Side-chain replacements in a minibinder against a Bacteroides sialidase family protein

The target was a sialidase family protein from Bacteroides, possibly a single domain of it: RQGGINVDDQEAGEAIQGEGAQPILAIQPSILKHKDGRLQVLCRTRNAKIATSWSSDNGETWSKVTLSNVPNNNSGTDAVTMSDGRHILIYNHFSTLPGTPKGPRTPLCIAISEDGINWKPILTLEDSPISQYSYPSIIQGKDGKLHAIYTWRRQRIKYTEIDLSKFK

The starting binder had 88 residues: LSNLEKIRVKILFQDPESKEWSVILEGEAERDPETPDSNILIVKVDGYDRPVVFDAIPDPEGEGFIAFILGDDDPDDKDYRFKLIEIN

Predicted starting complex, target first:
């Protein structure tokens, strides 16, 4: 079965805004499954913010890619939908340096959303200003906790558990 | 750049298509005090509350340093290059 999003599509870039719009250069998707049956994808970009797209037909077609309000600096992200329907995003909370698609990969943060649109940072996992934290992966385990892994300076894979019952 | 020396720098970025350099930021650069023999340069950028950290080596063909943001290793991207040049 095949569906797809054209990441080099000029129309996707033009959907962001009319003046000054650029193509959205989106890669490395994470998928969220919403209670209403829609699928949502979140992607790292070269466009300062995490990109998103939606499918109402189980991945056969996808909406035009748009930028969210979550900062991104071309660093990897991951996202998961919890059993209670809330959505979790792990990402670097730093946008781009002016005029560039790049920025520091610190801090590493967790944001939460009920609708996949409004994201609220709730936790900083790593905050060293002189390190970098990349390629995060996150799941919800049977224990209801979130389990995350990520690289530190490409030298070590780090692991953490997050108990969100403390953030209601 | 010595372990104890702090220098004021401009940070330049090269447009990946035109290859032209432009100044994007300014700040104060120093060696990482914990690894002073490494290529790590920490820049306290004007207007930022966190530093920007570079992997930087002296430019063999000019002044200043050729630099990359620390940990940037995405080989499928265009090579996004920075320079750090001292301001007197």
């Amino acid at each position: 079965r095949q569906g797809g999003i054209n990441v080099d599509d000029q129309e996707a870039g033009e959907a962001i805004q009319g003046e000054g719009a650029q193509p959205i250069l989106a890669i490395q998707p994470s998928i969220l499954k919403h209670k209403d049956g829609r699928l949502q994808v979140l992607c790292r970009t070269r466009n300062a913010k995490i990109a998103t797209s939606w499918s109402s037909d189980n991945g056969e077609t996808w909406s035009k890619v748009t930028l969210s309000n979550v900062p991104n600096n071309n660093s990897g992200t991951d996202a998961v939908t919890m059993s209670d329907g809330r959505h979790i995003l792990i990402y670097n909370h730093f946008s781009t340096l002016p005029g560039t698609p790049k920025g520091p990969r610190t801090p590493l943060c967790i944001a939460i959303s009920e609708d996949g649109i409004n994201w609220k940072p709730i936790l900083t996992l790593e905050d060293s200003p002189i390190s970098q934290y990349s390629y995060p992966s996150i799941i919800q385990g049977k224990d209801g906790k979130l389990h995350a892994i990520y690289t530190w300076r490409r030298q070590r894979i780090k692991y953490t558990e997050i108990d969100l019952s403390k953030f209601k | 750049l010595s372990n104890l020396e702090k220098i004021r720098v401009k940070i330049l970025f090269q447009d990946p298509e035109s290859k032209e350099w432009s100044v994007i930021l300014e700040g104060e650069a120093e060696r990482d005090p914990e690894t002073p023999d490494s290529n790590i340069l920490i820049v306290k950028v004007d207007g930022y509350d966190r530093p920007v950290v570079f992997d930087a080596i002296p430019d063999p063909e000019g002044e200043g340093f050729i630099a990359f943001i620390l940990g940037d290793d995405d080989p499928d991207d265009k090579d996004y290059r920075f320079k750090l040049i001292e301001i007197n």

The site was made of target loops. Target F94, L97, P98, P104, P129 and I130 offered nonpolar surfaces, mostly to the binder's strands. Target R46, K102, R105 and R154 faced an acidic binder loop, while target D127 paired with binder R50.

All structures and effects on binding described here were computed, not measured. Each candidate was compared with the parent, the best design up to that point.

1. V52Y was predicted to bind worse. The valine, on binder strand 4, had rested against target L97 and P104. Tyrosine kept both, reached G103 and hydrogen-bonded to the K102 backbone, but binder R50 lost its bond to target T106. The large ring may have displaced its neighbours.

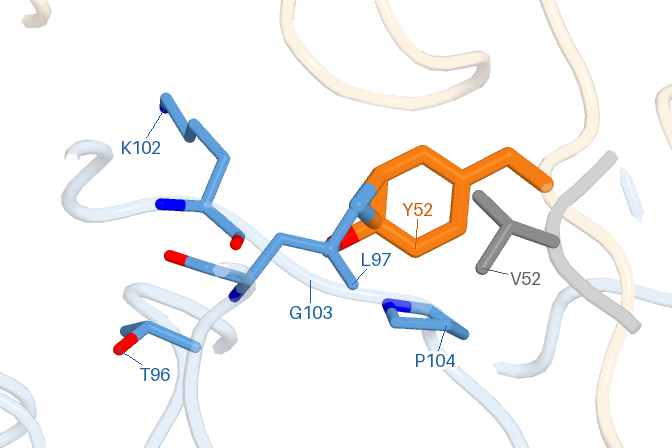
V52Y beside target L97, K102, G103 and P104, with the old side chain gray, the new one orange and target residues blue. Dashes in these pictures mark polar contacts in a single prediction; the text goes by what most predictions agree on, which may be fewer bonds.

2. Q14E left the modelled interaction about as strong as before. Neither residue at this strand 1 position made lasting contact with the target. Elsewhere, binder D76 gained a salt bridge to target R46, without evident benefit.

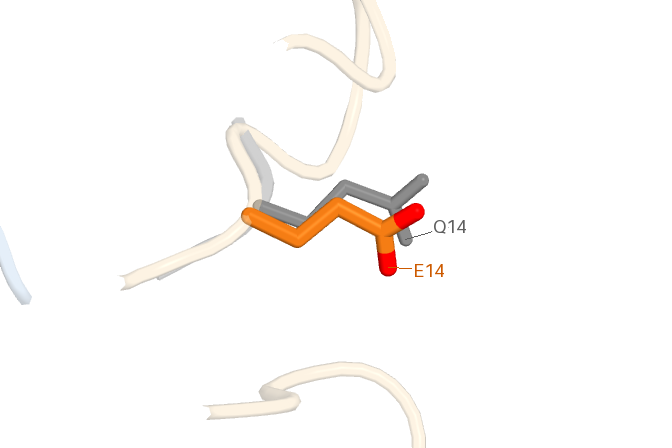
Q14E, with no target residue near enough to be drawn.

3. I69L was expected to enhance affinity and became the parent. On strand 5, leucine met the same target residues as isoleucine: L97, K102 and G103. Branching farther from the backbone may have suited that surface. The D76 bridge appeared again, but it had not helped candidate 2, so the contacts left the gain largely unexplained.

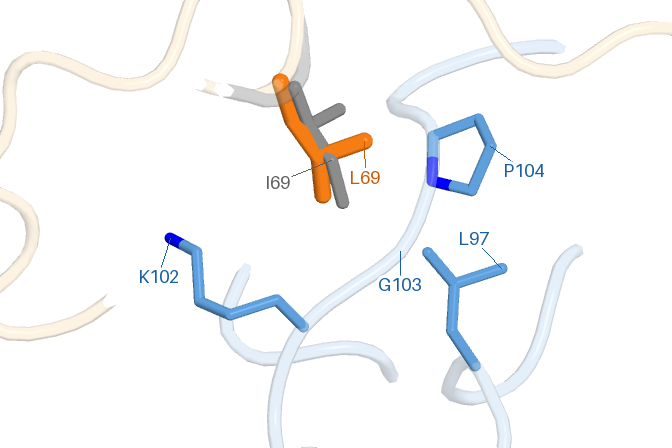
I69L against target L97, K102, G103 and P104.

4. With L25E and V53I together, the modelled interaction got much weaker. On strand 2, glutamate gave up leucine's packing against target P98, a ring with little to offer a charge. On strand 4, isoleucine kept target I130 and added S131. Losing the nonpolar contact was a plausible cause, but neither replacement was tested alone.

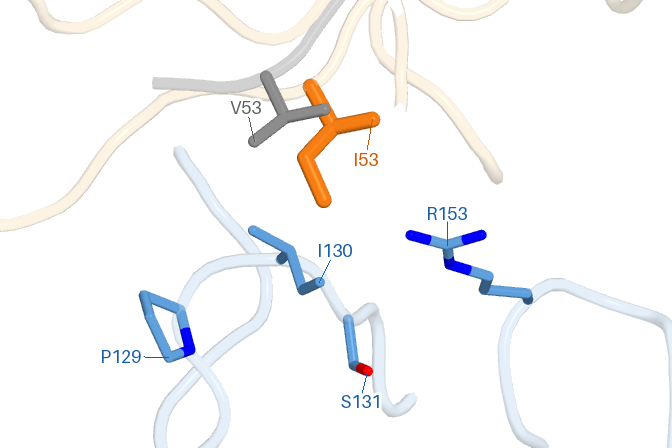
V53I near target P129, I130, S131 and R153.

5. D72S made no real difference to predicted affinity. Serine dropped the salt bridge between this loop position and target K102. Binder D77 had also paired with that lysine in the starting design, so the bridge may have been redundant. The parent kept D72.

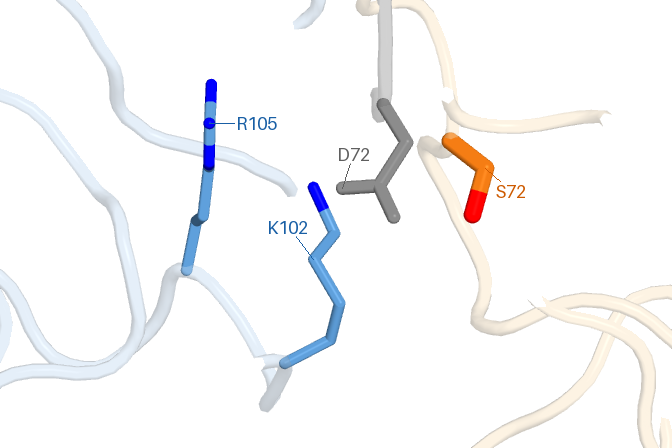
D72S near target K102 and R105.

6. R50E was predicted to destabilize the complex severely. From its loop, the arginine had formed a salt bridge with target D127 and hydrogen bonds to T106 and the D127 backbone. Glutamate retained only the packing against P129. It also put a negative charge near D127, probably turning attraction into repulsion.

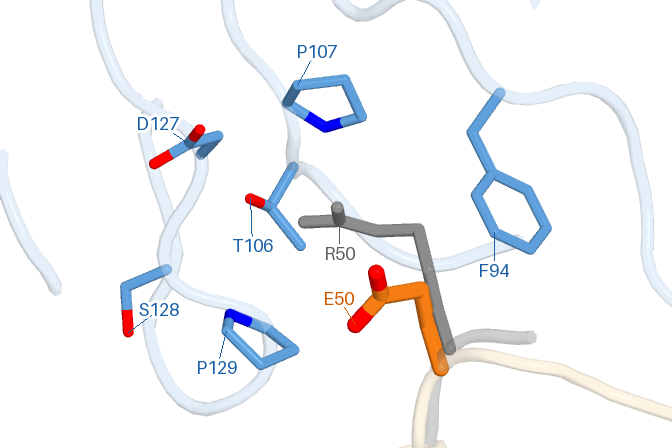
R50E among target F94, T106, P107, D127 and P129.

7. R50L was also expected to reduce affinity, though less sharply. Leucine lay against target F94 and P129 but could make none of arginine's polar bonds. Together, the two results suggested that losing those bonds was costly and reversing the charge cost still more.

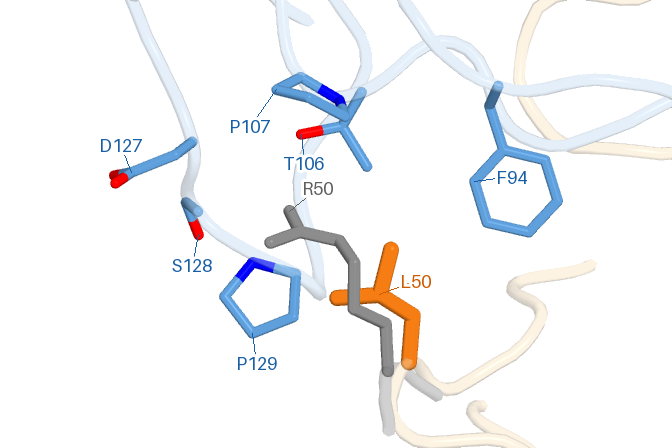
R50L among target F94, T106, P107, D127 and P129.

8. P51L weakened the modelled interaction. The loop proline had sat against target P129, whereas leucine found no stable partner, and neighbouring binder R50 lost its bond to target T106. Proline restricts the backbone, so it may have held this loop in position as well as packing.

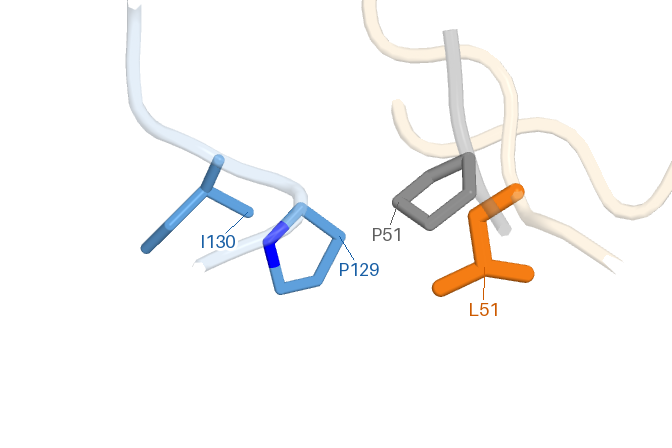
P51L near target P129 and I130.

9. The pair L69F and D76P was predicted to bind far worse. Phenylalanine still touched target L97, K102 and G103, while proline in the acidic loop removed the salt bridge to target R46. Binder Y80 also let go of target R46 and P101. An oversized ring or a distorted loop could have been responsible, and this candidate could not distinguish them.

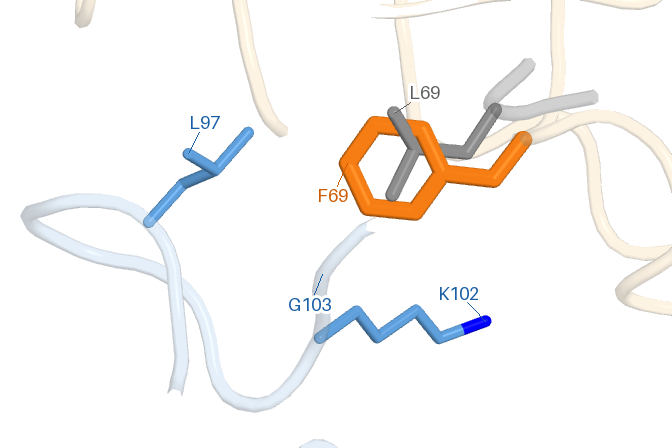
L69F against target L97, K102 and G103.

10. Under Y48F, expected affinity held steady. Phenylalanine in this loop stayed on target L97 but left F94. The tyrosine hydroxyl had made no hydrogen bond to the target, which may explain why its removal was tolerated. Y48 remained in the parent.

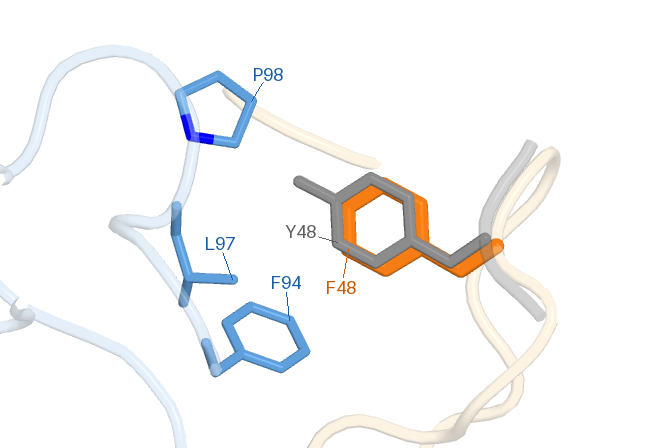
Y48F near target F94, L97 and P98.

11. Y80L was predicted to bind about as well as the parent and was not kept. Leucine preserved this loop position's packing against target P101 and K102 but lost the hydrogen bond to R46. The binder D76 bridge to R46 vanished too, suggesting that neither bond was essential.

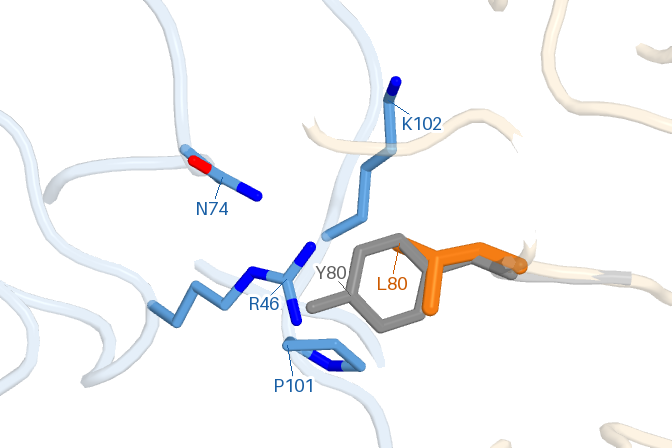
Y80L near target R46, N74, P101 and K102.

12. I24R was expected to reduce affinity greatly. The isoleucine, on strand 2, had only grazed target L97, P98 and T100, and arginine settled against G99. The contacts did not account for so large a loss. Possibly a charge without a partner was unwelcome beside this stretch of loop, or the binder's sheet suffered.

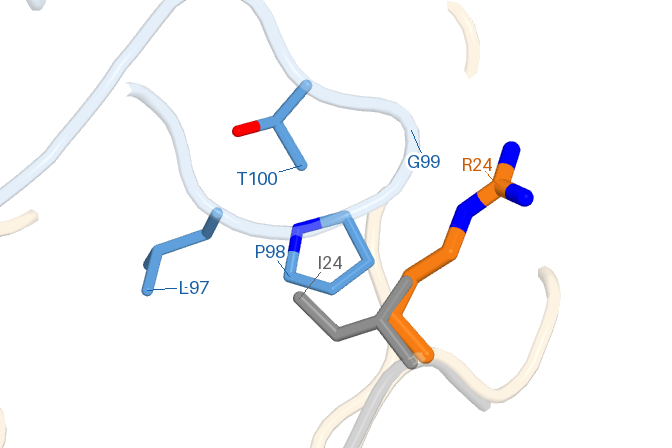
I24R beside target L97, P98, G99 and T100.

13. F13Y was predicted to stabilize the complex and was carried forward. The strand 1 ring kept target T100 and extended to P101. Meanwhile, the backbone of binder G71 bonded to target R105, and binder D74 lost its bridges to target R44 and R105. Phenylalanine had reached P101 in other candidates without benefit, so the wider rearrangement may have mattered more.

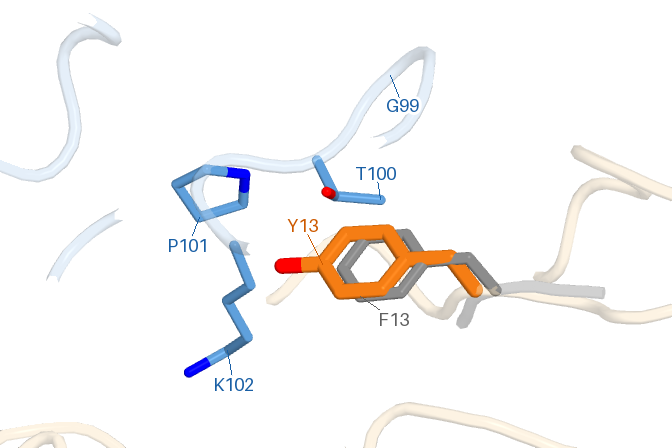
F13Y beside target G99, T100, P101 and K102.

14. With D73A and P75V, the modelled interaction got stronger, and both entered the parent. Binder D73 had formed salt bridges with target R44 and R105 and a hydrogen bond with Y135. Alanine instead nestled against target N73, S75 and R105, and its backbone bonded to that of G103. Binder position 75 left target I27 and only brushed K102. A smaller side chain and the removal of proline may have let the loop reseat, though neither could be credited alone.

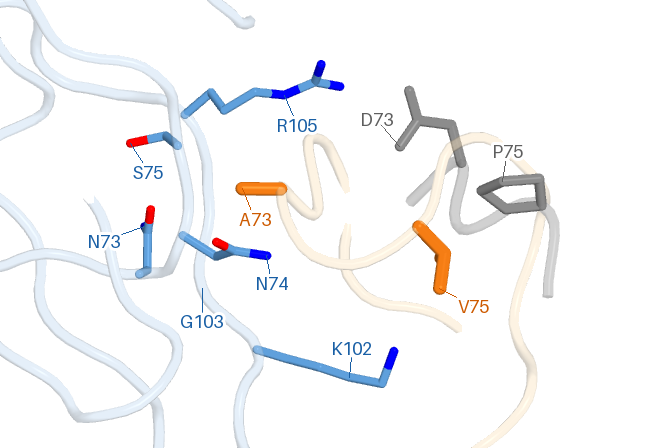
D73A and P75V near target N73, N74, S75, K102, G103 and R105, with the old binder laid onto the new pose.

15. D74N was predicted to bind worse. In the reseated loop, the aspartate had bridged target R46 and K102. Asparagine, similar in shape but neutral, hydrogen-bonded to target N74 and the P101 backbone instead. Those bonds apparently could not replace charge pairing between basic residues.

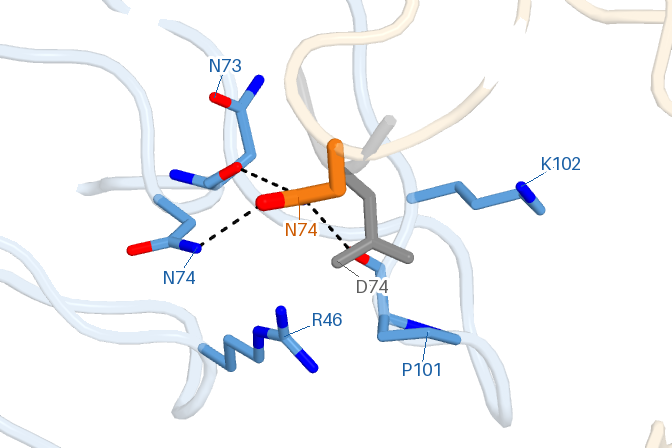
D74N among target R46, N73, N74, P101 and K102.

The best design was candidate 14, carrying F13Y, I69L, D73A and P75V. It had a confidently modelled interface and was predicted to bind far better than the start.

Its sequence was: LSNLEKIRVKILYQDPESKEWSVILEGEAERDPETPDSNILIVKVDGYDRPVVFDAIPDPEGEGFIAFLLGDADVDDKDYRFKLIEIN

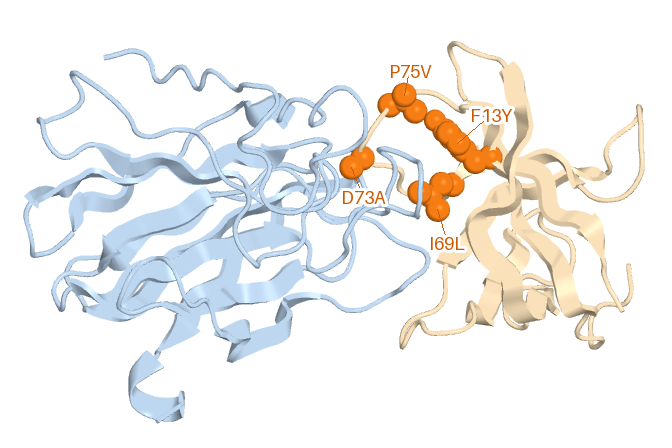
The final complex, with the target pale blue, the binder pale orange and side chains that differ from the start as orange spheres.

What did this target want? The predictions favored complementary charges in specific places: arginine at binder position 50 for target D127 and, in the final pose, aspartate at binder position 74 for target R46 and K102. Between them they favored nonpolar packing, with binder V52 and L69 on target L97 and binder P51 on target P129. Tyrosine was preferred at binder position 13, beside target T100 and K102. Binder A73 and V75 were favored as a pair, with A73 lying close against the target backbone.

The predictions tolerated the replacements tried at binder positions 14, 48, 72 and 80. They argued against removing the charge at 50 or 74, a bulky ring at 52, leucine at 51 and arginine at 24, and against L25E with V53I or L69F with D76P. Overall, they favored close fit and well-placed charges over simply adding contacts.